# Fitting a helical minibinder to a terpenoid synthase

How does a small protein cover a greasy surface bordered by charges? On this terpenoid synthase from *Macrolepiota fuliginosa* MF-IS2, helices expose phenylalanine, leucine and valine beside arginine and glutamate. A binder must bury the nonpolar groups while leaving the charges with water or a partner.

The target, possibly one domain of the enzyme: MDYLTSTIIDSVIEGMEIQTSMAPGFPQFTRRMTGISRAYAIMVFPPELDLTSWIQVAPDFMHYIDHVNDLFSFFKEEVSGETLNFVSMSAEVHGITKIEALRKLASETAQCYERGSGLLRASPDAWNAYRSFCVGYVGFHALSVRYKLDQLKL

The starting 66-residue binder, which meets it with two helices and nearby loops: DPDDPDSPEGILDAIEEALIEIISALFKDDDDSEDVSDVLDALIDLAEDAGLDNLAAFLRYRASRF

Backbone model:
């Protein structure tokens, strides 16, 4: 279902002039509808693995992928002086501080990883794929923030 | 303003805290693979570039236990 919706949206956008200044919510809408964390949560696992050995981790794994992205996006935006990010919007909507929102994000991220670890540890090939991705994904984001910091020095 | 709950200093401290919490969860397992070592090195470099001294110290301690 979601992959069909994502494919339709991608087709429409490809030929469209995007009015980002007049439609400030549209980039977030299209990102959400492409389902990138859903794709990653499935594609990480080798296709020869028994689906039942890992599929139960998918909800927490998707949340981990989203939460790590949101944390590092917040980091990048705060060092650049921009305030449009998920953590800042969540804080505003819920009437809490950015620090409170970030602490909740970190706790939820750690819990998502821990539950996935507990589910997959007994399945070595699924565990290895999951662990390797989770660690490498944080490394990827660290490099992304470093690149942003280097650009700001220009 | 030190009384601002979202001061720039307070936000950087919270980012540091958040990263330490996530990294603690990720590296609870003893794992000395090259991939883990490369990721720790990237995180140390980030922490030093961003002036996150507590994070850098935490990561260097974790790396020294291989």

All structures and outcomes here are model predictions, plausible but untested by experiment. Residues discussed with numbers up to 52 are the binder's, and those from 64 upward are the target's.

## D35E+D45P

What happens when two helix 2 aspartates become glutamate and proline? The mutant is predicted to be advantageous and becomes the best design so far. D35 hardly reaches target S132, whereas the longer E35 hydrogen-bonds to it and lies against V135. P45 still touches target R146, though the salt bridges from positions 45 and 49 disappear. The added reach may outweigh that loss, but neither replacement is tested alone.

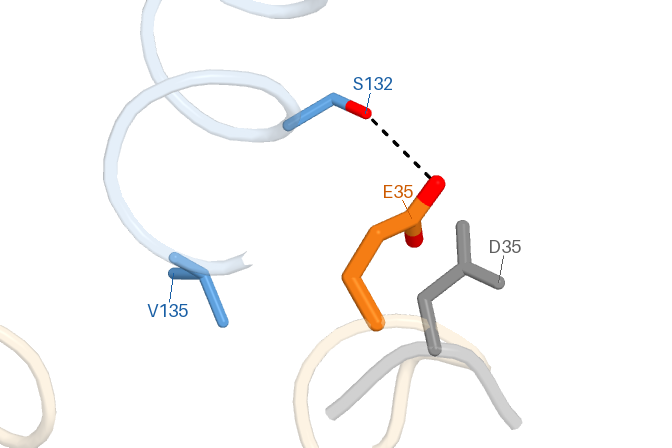
D35E beside target S132 and V135, with the old side chain gray, the new one orange and target residues blue. Dashes in these pictures mark polar contacts in a single prediction; only those that persist from model to model count as bonds in the text.

## I11R+L46M

What about arginine in helix 1 and methionine in helix 2? The pair is predicted to be tolerated, without a gain, and is not kept. R11 trades isoleucine's contact with target F74 for a salt bridge to E78. Flexible, nonpolar M46 keeps leucine's neighbors and adds F72.

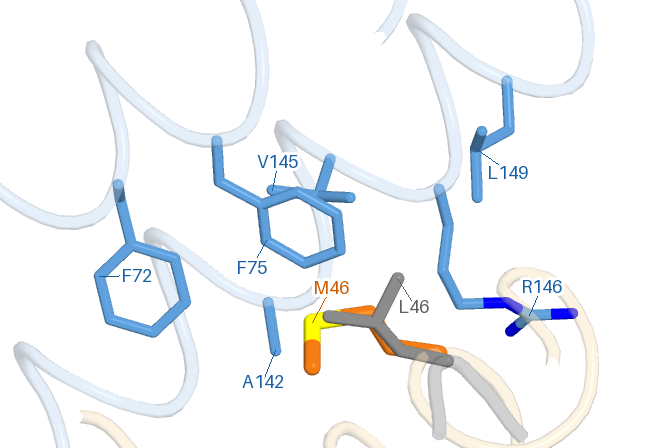
L46M among target F72, F75, A142, V145, R146 and L149.

## E17D+E21K

Does it matter if one helix 1 acid shortens and another turns basic? The mutant scores level with the best design so far, which stands. D17 preserves the salt bridge to target R103. K21 rests on A106 and S107 as glutamate did, adding A110, so charge seems unimportant there.

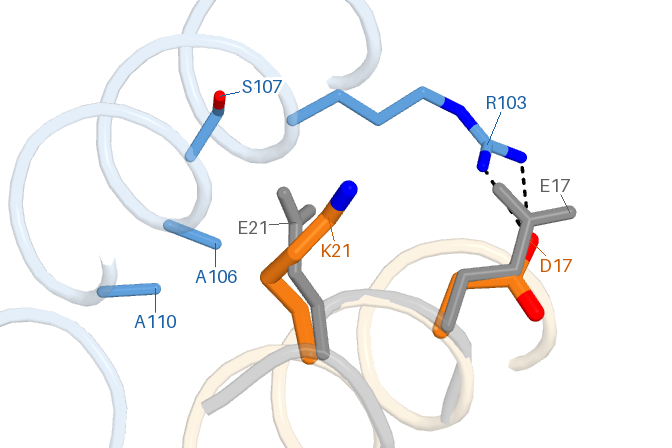
E17D and E21K near target R103, A106, S107 and A110.

## A14G+E21Q

And if helix 1 gives up a methyl group and a charge? This too is predicted to be tolerated and is left behind. G14 loses alanine's contact with target I99 and only grazes L102, while Q21 stays against A106 and S107. Neither the methyl nor the charge appears essential.

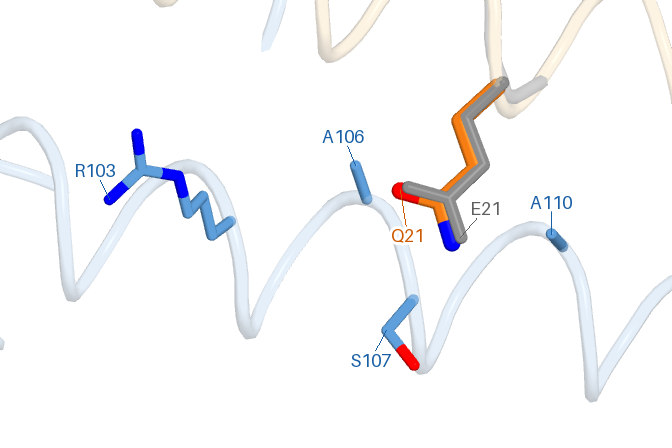
E21Q beside target R103, A106, S107 and A110.

## L26F+L43F

How does the binder fare with phenylalanine replacing a leucine in each helix? It scores far below the best design so far. F26 keeps leucine's neighbors, target Y113, C134, V135 and V138, and F43 adds F72 to V138 and A142. Yet binder I22 leaves A106 and V39 leaves V138. The rigid rings may disturb how the helices sit.

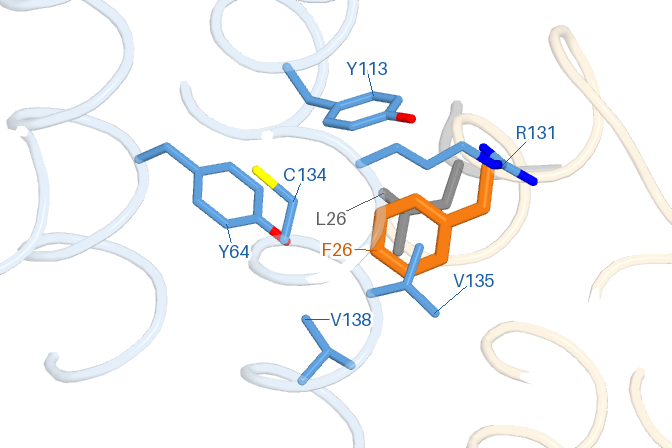
L26F among target Y64, Y113, R131, C134, V135 and V138.

## E21Y+V36D

What do tyrosine in helix 1 and aspartate in helix 2 bring? The combination is predicted to be damaging. Y21 adds target A110 to glutamate's contacts, and D36 forms a salt bridge with R131, which valine only brushed. However, binder D29 loses its backbone hydrogen bond to R131, perhaps because the new acid disturbs that polar network.

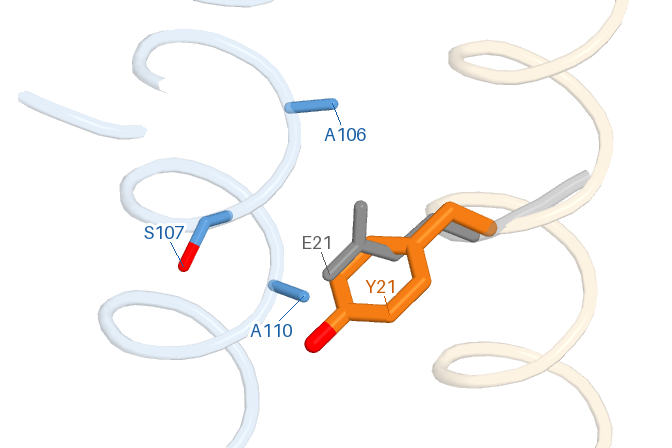
E21Y against target A106, S107 and A110.

## L26F+L46E

Suppose F26 comes with a glutamate in helix 2 instead? The predicted damage is severe. F26 loses target V138 and the backbone hydrogen bond to R131. E46 abandons leucine's packing against F75, V145 and R146, plausibly because a carboxylate is costly to bury. The two F26 mutants cast suspicion on the ring without isolating it.

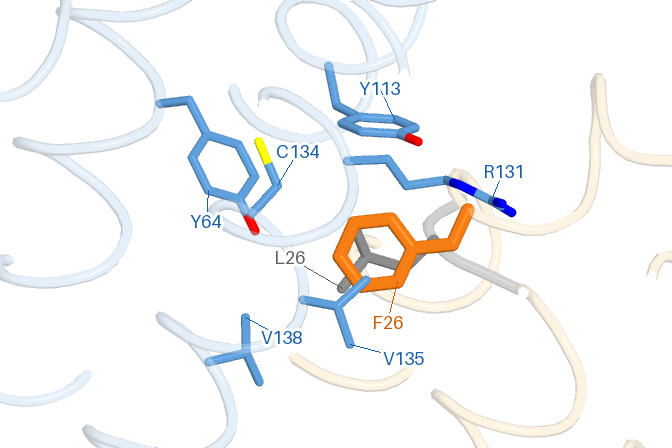
L26F with target Y64, Y113, R131, C134, V135 and V138.

## I15W+L43V

Can helix 1 take a larger side chain while helix 2 takes a smaller one? The mutant scores below the best design so far. W15 keeps target F75, reaches V145 and hydrogen-bonds to the L71 backbone, but loses isoleucine's contacts with F74 and L102. V43 retains A142 and loses V138. The new contacts apparently do not repay the lost aliphatic fit.

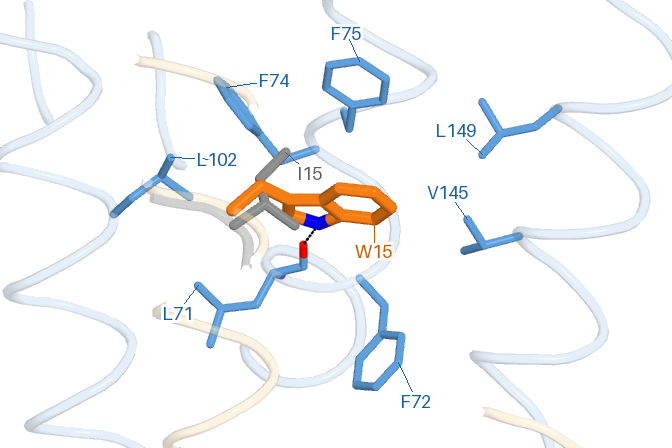
I15W among target L71, F72, F74, F75, L102, V145 and L149.

## A25W+D29W

What follows from tryptophans in helix 1 and the loop after it? They are predicted to be highly damaging together. W25 touches target A110 and E114, just as alanine did. W29 stays against W127 and hydrogen-bonds to E114, but cannot reproduce aspartate's salt bridges to R121 and R131. Losing that charge pairing is a likely cost.

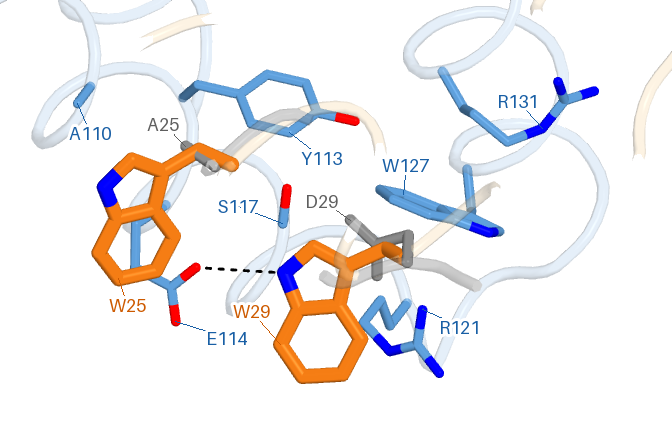
A25W and D29W near target A110, Y113, E114, S117, R121, W127 and R131.

## E34R+A50R

How do two arginines in helix 2 work out? The mutant scores above the best design so far and takes its place. A50 scarcely meets target F75, but R50 lies against the ring and hydrogen-bonds to the L154 backbone. Arginine suits such a spot, with a hydrocarbon stem and a polar tip. Position 34 has no lasting contact before or after, so R50 is the likelier contributor, though an indirect effect of R34 remains possible.

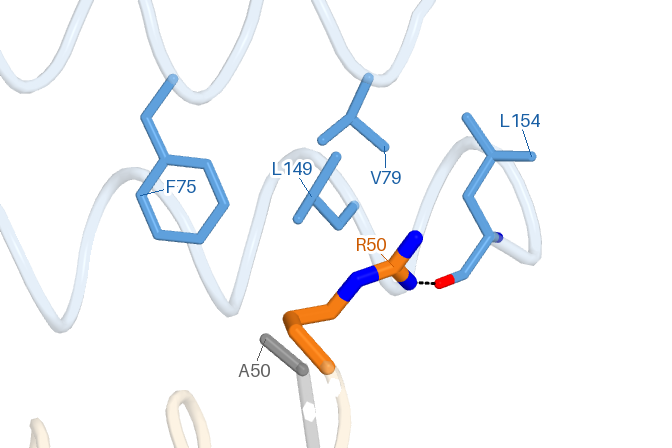
A50R beside target F75, V79, L149 and L154.

## L19A+D29G

What if a helix 1 leucine and a loop aspartate are both pared back? The mutant scores far below the best design so far, and no reliable bound arrangement emerges. L19 had nestled among target L71, F72 and F75, while D29 paired with R121. Removing both a nonpolar and a charged anchor probably explains the result, in unknown shares.

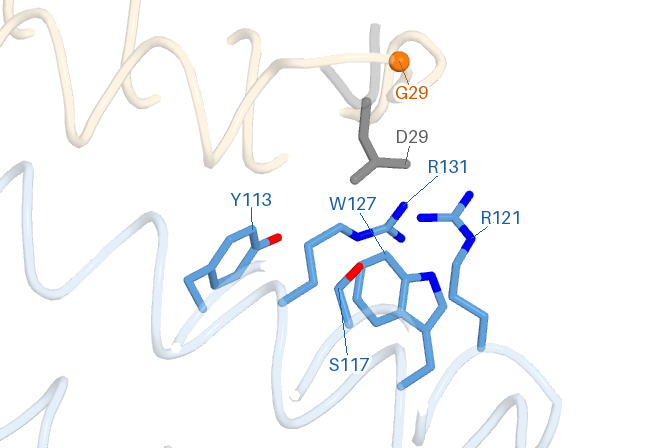
D29G with target Y113, S117, R121, W127 and R131.

## D6P+I22V

Does proline in the opening loop, with valine in helix 1, change anything? The pair is predicted to be neutral and is not adopted. P6 touches target I99 but lacks aspartate's hydrogen bonds to the K98 and I99 backbone, which therefore seem dispensable. V22 meets A106 and T109 as isoleucine did.

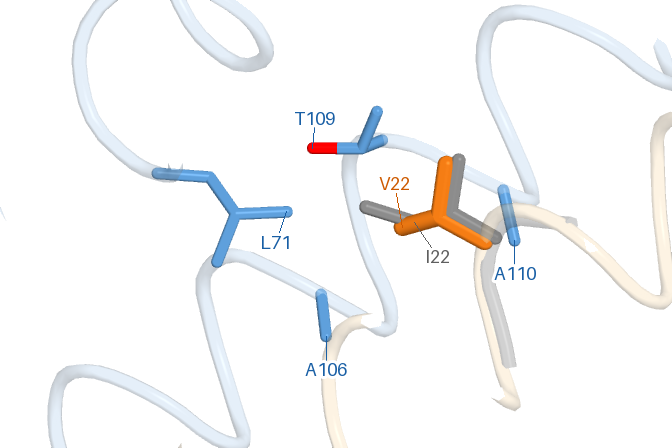
I22V near target L71, A106, T109 and A110.

## L26A+V36P

What comes of alanine in helix 1 and proline in helix 2? The prediction is strongly damaging, with no dependable placement on the target. Alanine is probably too short to fill leucine's space among target Y113, V135 and V138. V36 had little contact to lose, but proline could distort its helix.

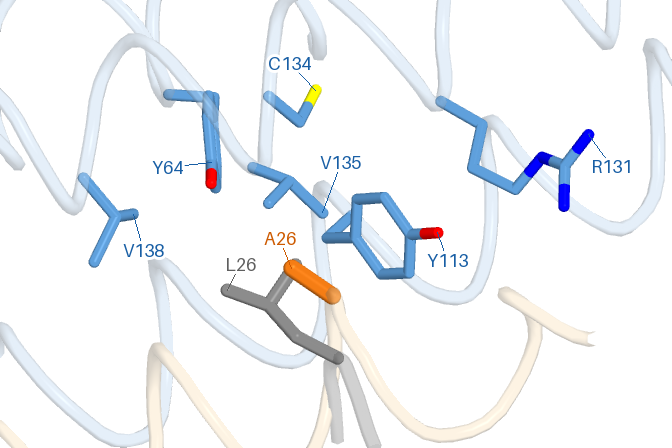
L26A with target Y64, Y113, R131, C134, V135 and V138.

## D6K+E35S

And lysine in the opening loop with serine in helix 2? This mutant falls far below the best design so far. K6 loses aspartate's hold on target T97, K98 and I99, and S35 only skims V135, where glutamate spanned S132, V135 and G136. Since P6 was tolerated, shortening position 35 is suspect, although K6 might also be repelled by K98.

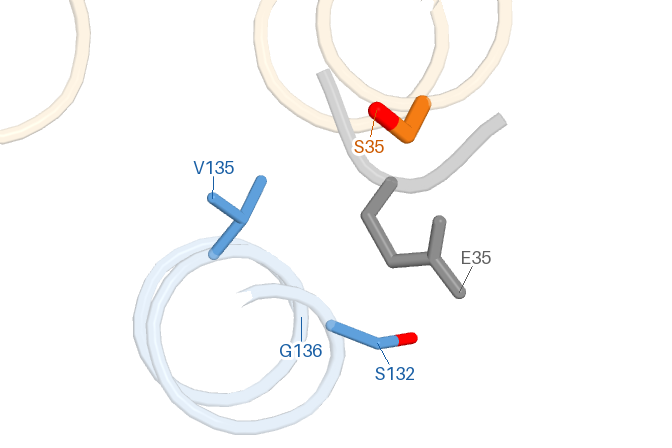
E35S beside target S132, V135 and G136.

## D29Y+P45K

Where do tyrosine in the connecting loop and lysine in helix 2 leave the design? They are predicted to be damaging. Y29 touches target R121 and W127 and keeps the backbone hydrogen bond to R131, but the R121 salt bridge is gone. K45 touches R146 as proline did, now bringing like charges together. Either could contribute.

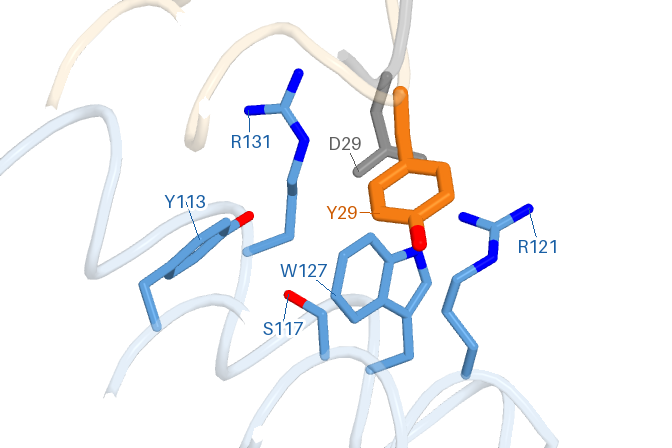
D29Y near target Y113, S117, R121, W127 and R131.

## A25G+E35T

What is the effect of glycine in helix 1 and threonine in helix 2? Together they are predicted to be very damaging. G25 loses alanine's snug contact with target A110 and E114 and may loosen the helix. T35 keeps V135 but misses S132 and G136, again suggesting that glutamate's length matters.

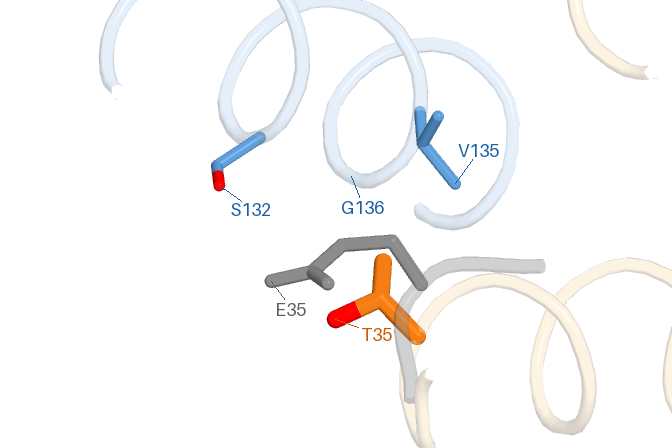
E35T beside target S132, V135 and G136.

## D29K+A42S

How does a loop charge reversal fare alongside serine in helix 2? The mutant scores below the best design so far. K29 keeps no stable contact where aspartate engaged target R121, W127 and R131, as expected for a cation facing arginines. S42 retains L143 and trades A142 for G139. The reversal looks the likelier cause.

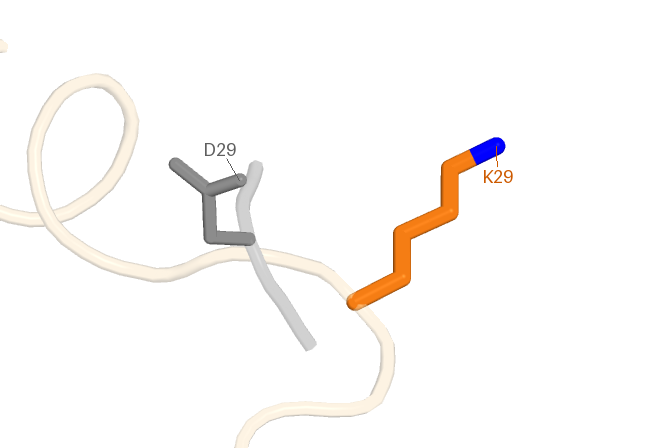
D29K, with the earlier binder overlaid on the new pose and no target residue close enough to draw.

## The resulting design

The best design overall carries E34R+D35E+D45P+A50R. It scores far above the start, with a confidently predicted interface.

Its sequence: DPDDPDSPEGILDAIEEALIEIISALFKDDDDSREVSDVLDALIPLAEDRGLDNLAAFLRYRASRF

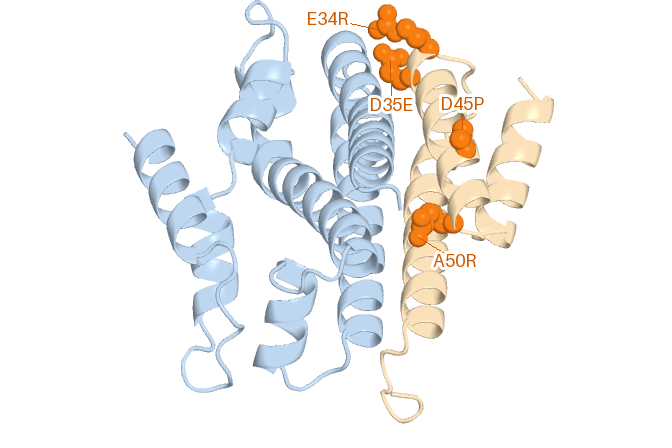
The final complex, with the target pale blue, the binder pale orange and side chains changed from the start as orange spheres.

## What does this target want?

The predictions favor an aliphatic core, though paired replacements make each preference an inference. Binder I15, L19 and L46 cover the patch around target F75, with methionine tolerated at 46. L26 fits among Y113, V135 and V138, supported by L43 and small A25.

Around that core, they favor aspartate at 29 facing target R121 and R131, glutamate at 35 reaching S132, and arginine at 50 spanning F75 and the L154 backbone. Positions 11, 14, 17, 21 and 22 allow some variation.

They discourage bulky rings at 15, 25, 26 and 43, trimming 19, 25, 26 or 35, an acid at 36 or 46, and loss of the negative charge at 29.